Engineer: The target is muscle fatty acid-binding protein.

Target sequence: MEFVGKKYKMTSSENFDEFMKTIGVGLITRKAANAVTPTVELRKDGDEYNLVTSSTFKTTEMKFKPGEEFEEDRADGAKVKSVCTFEGNTLKQVQKAPDGLEVTYVREFGPEEMKAVMTAKDVTCTRVYKVQ

Starting minibinder sequence: MKKVTAAFEYALSFSPERMNESEATKMLKQLDKYVANHPEVSDREVDLIAYYFLQVVKFIRENGTITHDDIRRMLQ

Backbone model:
């Protein structure tokens, strides 16, 4: 996978505040998250992947094996069960909360850009990142 | 700045005297609770609270930890 190890820095963001609001992220947290431009890198160690998101707000890691369910914190802090899969250069992630809310992330890794589309209920956010 | 200071004092009352980044992230949840219960906090004051929270994170990354007194000095 030629996109492993590439750093992608955000260059545009559409509807991120509404997406965060929809999943229950608090107002101060949304303001802080909207004020930063994160960098995303996918790392690989054997059969385990680590999606690292870095910014002046925080750095987070999502470690997974494709197709295997794992527990993580959703953006609002709720504990969810997640599965990540690859379809070519696209990383698909589904988060399922106990209350039935599903959040999806579709990340298309290109040679010069990564496009992230995230969806909760009827709200879709699109963020585009450029290779550094 | 009075309502910004009040928000941080509220959050600090639930926080250890010396905080690492993980503990500061818990403080953020308390800031969210404060503003949710205080409609008198203006949008500009909300922006300032978020700004100073980002300064808290920056301070921790530069110094390892932050104290309540460090935060109070930032707000002066």
């Amino acid at each position: 996978m030629e996109f492993v190890g590439k750093k992608y820095k955000m260059t545009s963001s559409e509807n991120f505040d509404e997406f965060m609001k929809t999943i229950g992220v608090g107002l101060i947290t949304r303001k802080a998250a909207n004020a930063v431009t994160p960098t995303v890198e996918l790392r690989k160690d054997g059969d385990e992947y680590n999606l690292v998101t870095s910014s002046t707000f925080k750095t987070t890691e999502m470690k997974f094996k494709p197709g295997e369910e794992f527990e993580e914190d959703r953006a609002d802090g709720a504990k969810v069960k997640s599965v990540c899969t690859f379809e070519g250069n696209t990383l698909k992630q589904v988060q399922k909360a106990p209350d039935g809310l599903e959040v999806t992330y579709v990340r298309e890794f290109g040679p010069e850009e990564m496009k992230a589309v995230m969806t909760a209920k009827d709200v879709t956010c699109t963020r585009v990142y450029k290779v550094q | 700045m009075k309502k910004v200071t009040a928000a941080f004092e509220y959050a600090l009352s639930f926080s250890p005297e010396r905080m690492n980044e993980s503990e500061a992230t818990k403080m953020l949840k308390q800031l969210d609770k404060y503003v949710a219960n205080h409609p008198e906090v203006s949008d500009r004051e909300v922006d300032l609270i978020a700004y100073y929270f980002l300064q808290v994170v920056k301070f921790i990354r530069e110094n390892g930890t932050i104290t309540h007194d460090d935060i109070r000095r930032m707000l002066q």

Analyst: All structures and binding effects here are predictions rather than measurements, and they may be mistaken.

Engineer: The first round changes V to Y at position 57, in the binder's third helix. What happens?

Analyst: Predicted binding is about the same, so the starting design remains the current lead. Valine only grazes target T56 and F57. Tyrosine rests against F57, and binder R61 gains a hydrogen bond to the target's T56 backbone, but these additions bring no clear benefit.

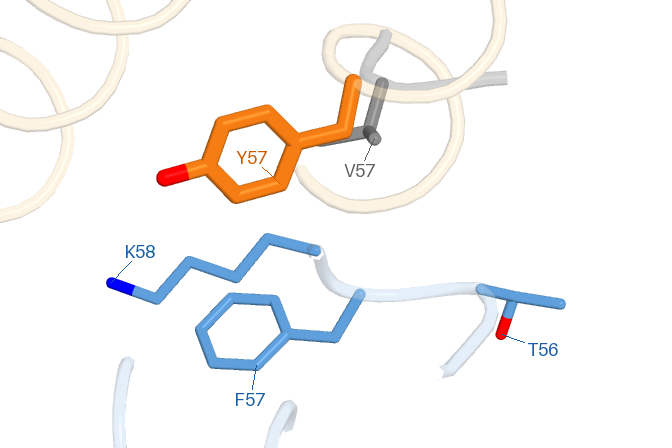
V to Y at position 57, with the old side chain gray, the new one orange, and target T56, F57 and K58 blue. Throughout, dashed lines are the polar contacts of just the one model drawn; the discussion ignores those that don't recur across predictions.

Engineer: What about V to F at position 35, in the second helix?

Analyst: It probably binds more weakly, going by the prediction, so valine stays. Valine touches both L27 and I28 on a target helix, while phenylalanine keeps only L27. The ring may fit this spot less well, even though binder A50 gains contact with target A32.

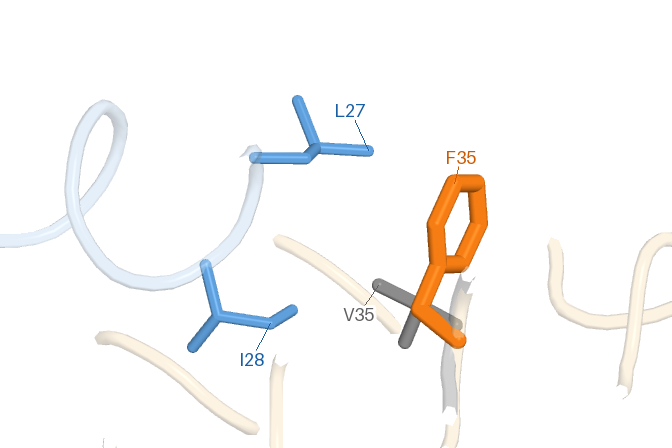
V to F at position 35, with target L27 and I28.

Engineer: And D to L at position 32, in the same helix?

Analyst: That is predicted to bind far more weakly and is dropped. Aspartate sits against target G26 and I28, hydrogen bonding to the backbone of L27, I28 and T29 and to the T29 side chain. Leucine's side chain cannot make those bonds, which likely explains the loss. The variant cannot be placed reliably on the target.

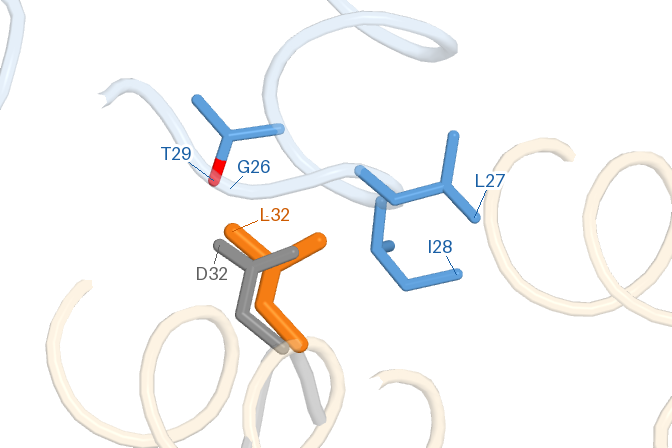
D to L at position 32, overlaid on the earlier design's pose, with target G26, L27, I28 and T29.

Engineer: How does D to I at position 32 compare with the current lead?

Analyst: It too is expected to bind far more weakly, so D32 stays. Again no dependable bound arrangement emerges. A carboxylate suits the exposed backbone NH groups at the start of a helix, and apparently neither hydrocarbon shape can stand in for it.

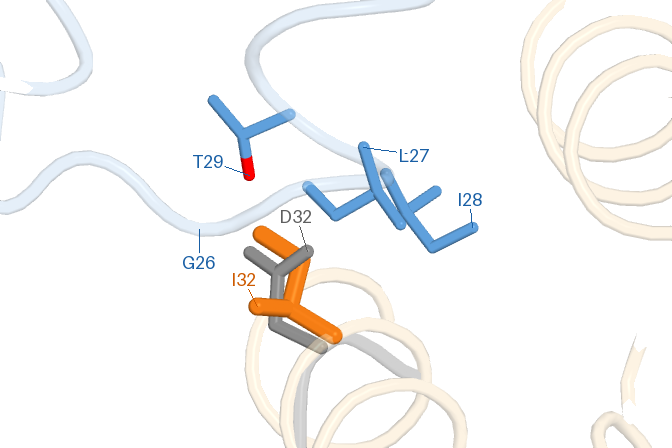
D to I at position 32, overlaid on the earlier design's pose, with target G26, L27, I28 and T29.

Engineer: The next round has L to T at position 28, in the second helix.

Analyst: Computed binding hardly changes, and leucine is retained. It lies against target I28, T29 and F57. Threonine gives up I28 but keeps F57 and hydrogen bonds to T29, which may be an even trade.

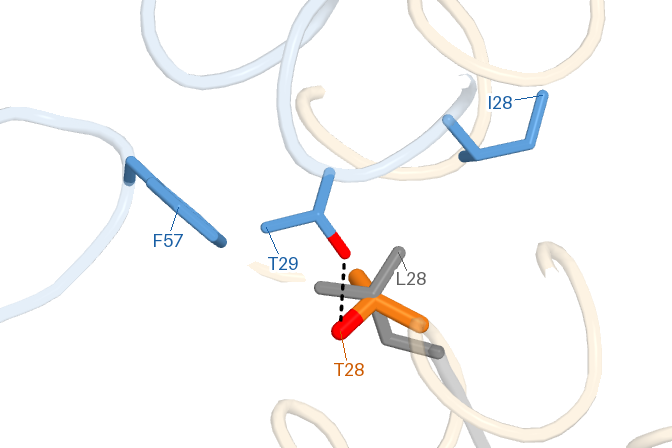
L to T at position 28, with target I28, T29 and F57.

Engineer: What does V to S at position 46 do, in the third helix?

Analyst: This variant is predicted to bind more tightly and becomes the current lead. Valine contacts target L27, I28 and K31. Serine touches only K31, and neighbouring binder D47 now also leans against that lysine. The smaller residue might help K31 settle, but the contacts do not clearly explain the gain.

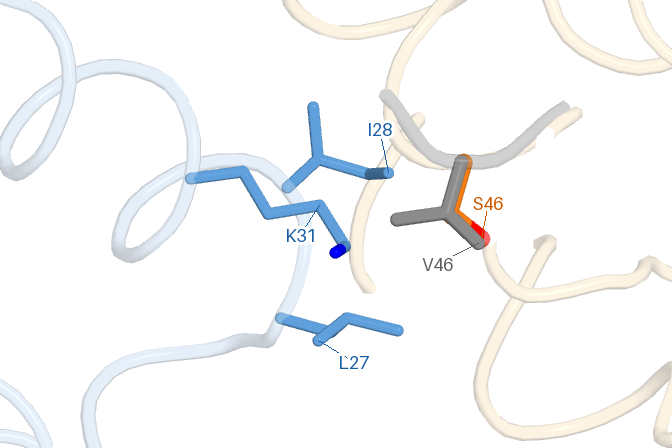
V to S at position 46, with target L27, I28 and K31.

Engineer: With S46 in place, what about T to Y at position 25, in the second helix?

Analyst: The prediction has it binding more tightly, so Y25 joins S46 in the current lead. Threonine makes no lasting contact with the target. Tyrosine reaches a target loop, lying against F57 and K58 and hydrogen bonding to the F57 backbone. Its long reach, broad ring and polar tip plausibly extend the interface.

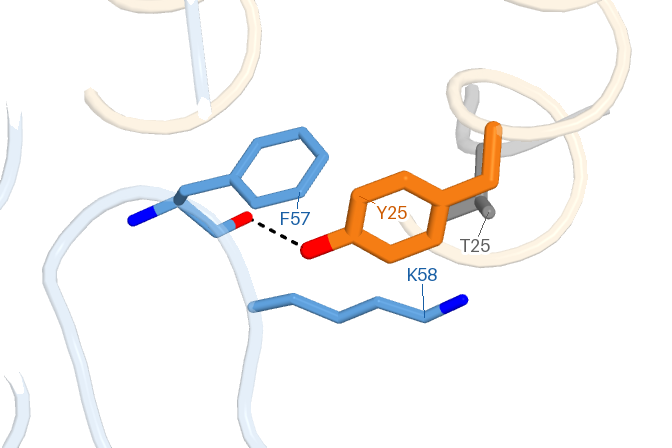
T to Y at position 25, with target F57 and K58.

Engineer: And L to H at position 28?

Analyst: It is predicted to bind far more weakly, so leucine stays. Histidine touches and hydrogen bonds to target T29 but loses I28 and F57, while binder L31 regains a contact with target I28 that lapses with Y25. The tolerated threonine keeps F57, so losing that ring may be the cost, although the threonine comparison lacks Y25 and S46.

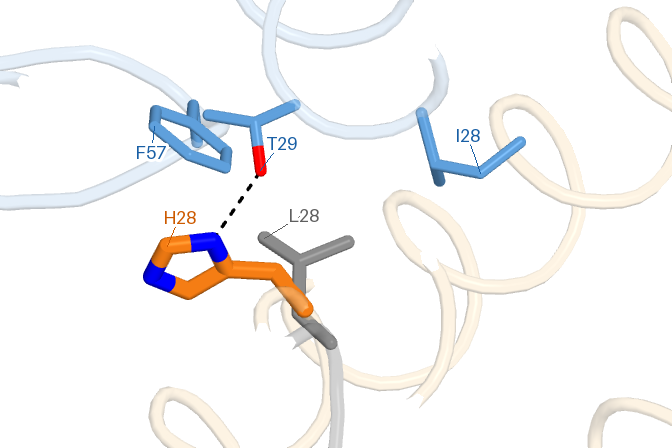
L to H at position 28, with target I28, T29 and F57.

Engineer: What comes of D to N at position 47, in the third helix?

Analyst: Modelled binding is essentially level, and the edit is not kept. Aspartate forms a salt bridge with target K31. Asparagine stays against that lysine and hydrogen bonds to it, suggesting that this particular charge is dispensable.

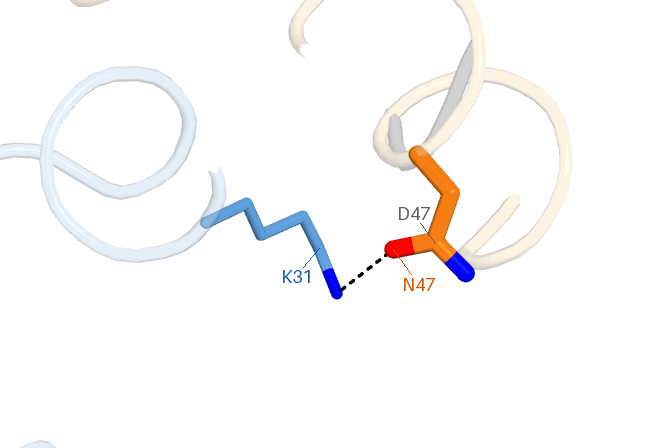
D to N at position 47, with target K31.

Engineer: How about L to M at position 31, in the second helix?

Analyst: No real change in binding is predicted, so the current lead stands. Both side chains merely brush target I28, which suggests a peripheral position in this design.

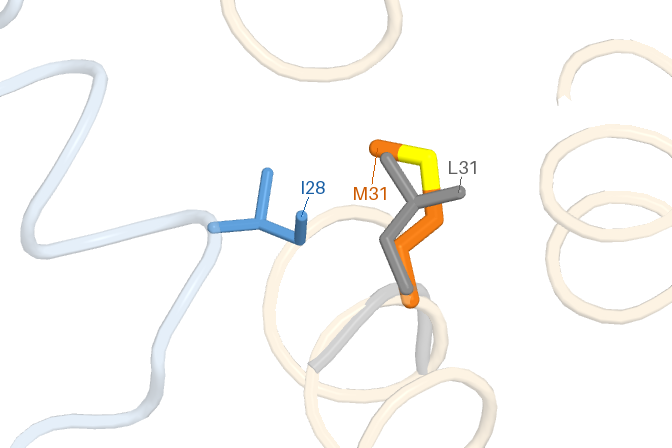
L to M at position 31, with target I28.

Engineer: This round changes D to I at position 43, in the third helix.

Analyst: Expected binding stays about the same, and aspartate remains. Its salt bridge with target K31 gives way to a glancing contact from isoleucine. Binder D47 also pairs with that lysine and may be enough.

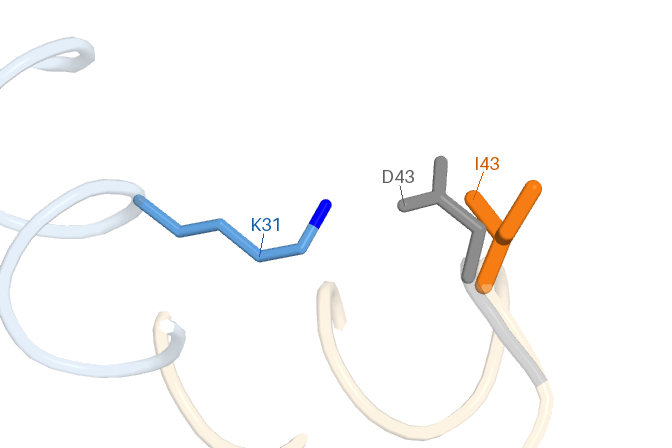
D to I at position 43, with target K31.

Engineer: What about I to Y at position 49, further along that helix?

Analyst: The two are predicted to bind similarly, so isoleucine stays. Each rests on target I28, and the larger ring finds no additional partner. Elsewhere, binder K29 gains a hydrogen bond to the target's D76 backbone without evident benefit.

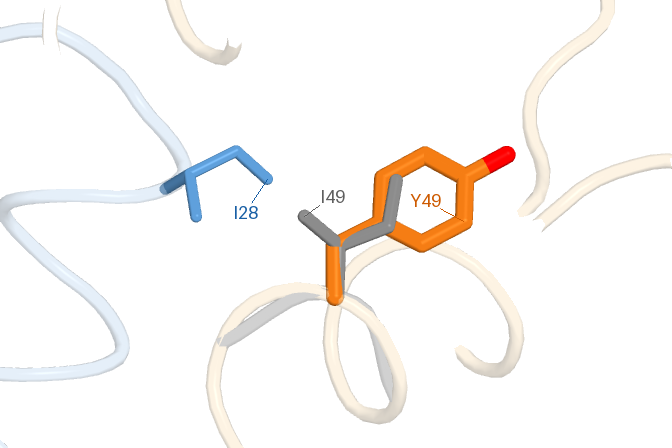
I to Y at position 49, with target I28.

Engineer: And D to Y at position 47?

Analyst: That leaves predicted binding roughly unchanged and is not carried forward. Tyrosine scarcely reaches target K31, giving up both the salt bridge and the close contact. Binder D43 is still available to the lysine, so the two acids may cover for each other.

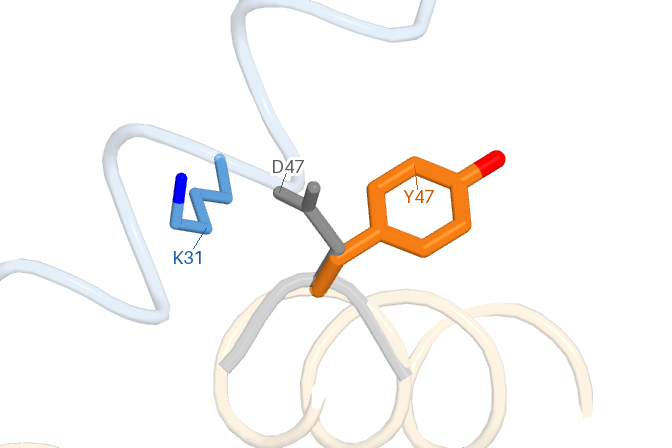
D to Y at position 47, with target K31.

Engineer: What does D to E at position 43 give?

Analyst: Much the same computed binding, so D43 stays. Glutamate preserves the salt bridge with target K31, whose flexible side chain can presumably accommodate the longer acid.

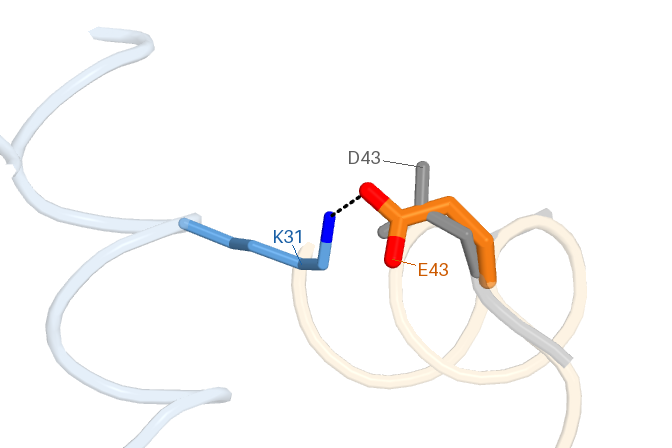
D to E at position 43, with target K31.

Engineer: Next is K to R at position 29, in the second helix.

Analyst: It is expected to bind about as well as the current lead, which stands. Lysine just skims target G77. Arginine hydrogen bonds to the target's D76 backbone but also puts its positive charge near target K58, so attraction and repulsion may cancel.

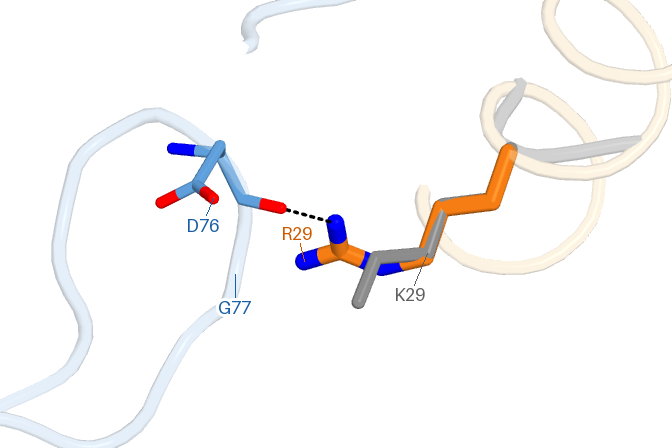
K to R at position 29, with target D76 and G77.

Engineer: How does I to F at position 49 fare?

Analyst: Predicted binding holds steady, and isoleucine is kept. Phenylalanine meets target I28, as isoleucine and tyrosine do. An aliphatic side chain seems to cover that nonpolar spot as well as a ring can.

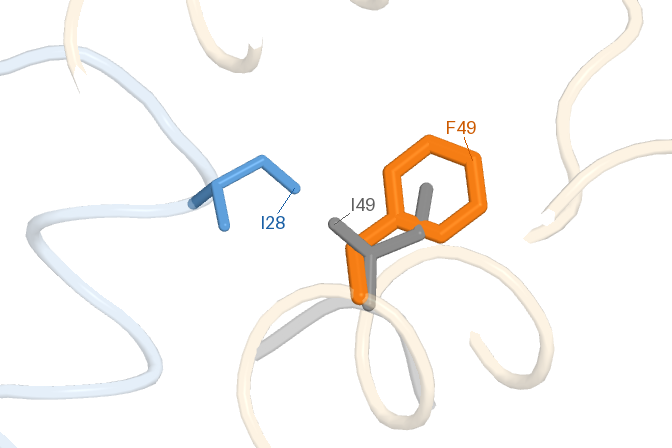
I to F at position 49, with target I28.

Engineer: And S to I at position 46?

Analyst: The modelled binding is comparable, so serine stays. Isoleucine keeps target K31 and adds L27 and I28. However, binder V35 loses target L27, and target K31 loses its salt bridge with binder D43 and its close packing with binder D47. These shifts may offset each other. Since isoleucine matches serine here, serine's advantage over valine is hard to put down simply to size or polarity.

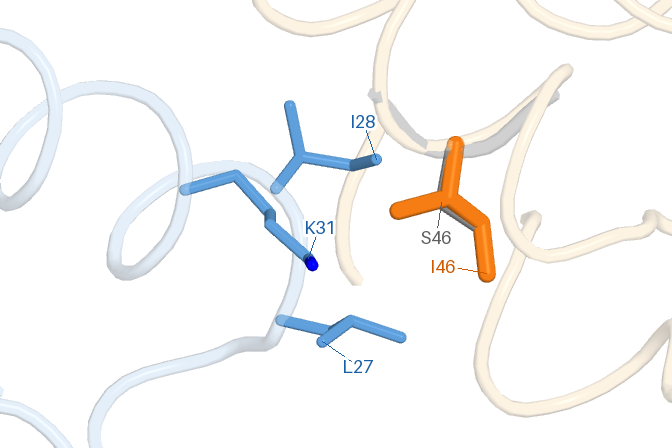
S to I at position 46, with target L27, I28 and K31.

Engineer: Which design is best overall?

Analyst: The one combining V to S at position 46 with T to Y at position 25. It is predicted to bind far more tightly than the start, with a confidently modelled interface.

Final sequence: MKKVTAAFEYALSFSPERMNESEAYKMLKQLDKYVANHPEVSDRESDLIAYYFLQVVKFIRENGTITHDDIRRMLQ

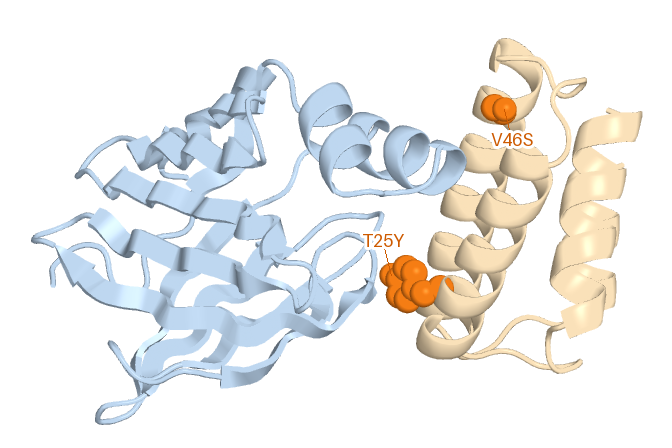
The whole final complex, with the target pale blue, the binder pale orange, and the changed side chains Y25 and S46 as orange spheres.

Engineer: What does this target want from a binder?

Analyst: The predictions favor aspartate at binder position 32, hydrogen bonding to the target backbone from L27 to T29. They also favor tyrosine at 25, reaching target F57 and K58, and a residue at 28 that maintains contact with target F57, as leucine and threonine do. At 46, serine ranks above valine and about level with isoleucine.

Around these, binder V35, I49, A50, F53 and L54 form a nonpolar surface against target L27, I28, K31, A32, V36 and F57, while binder R61 hydrogen bonds to the target's S55 backbone. No edit probes positions 50, 53, 54 or 61, so their roles rest on contacts alone. Binder D43 and D47 pair with target K31. Either can be replaced with little predicted effect, but losing both is untested.

The predictions argue against leucine or isoleucine at 32, histidine at 28 and probably phenylalanine at 35, and they offer no reward for aromatic bulk at 47, 49 or 57.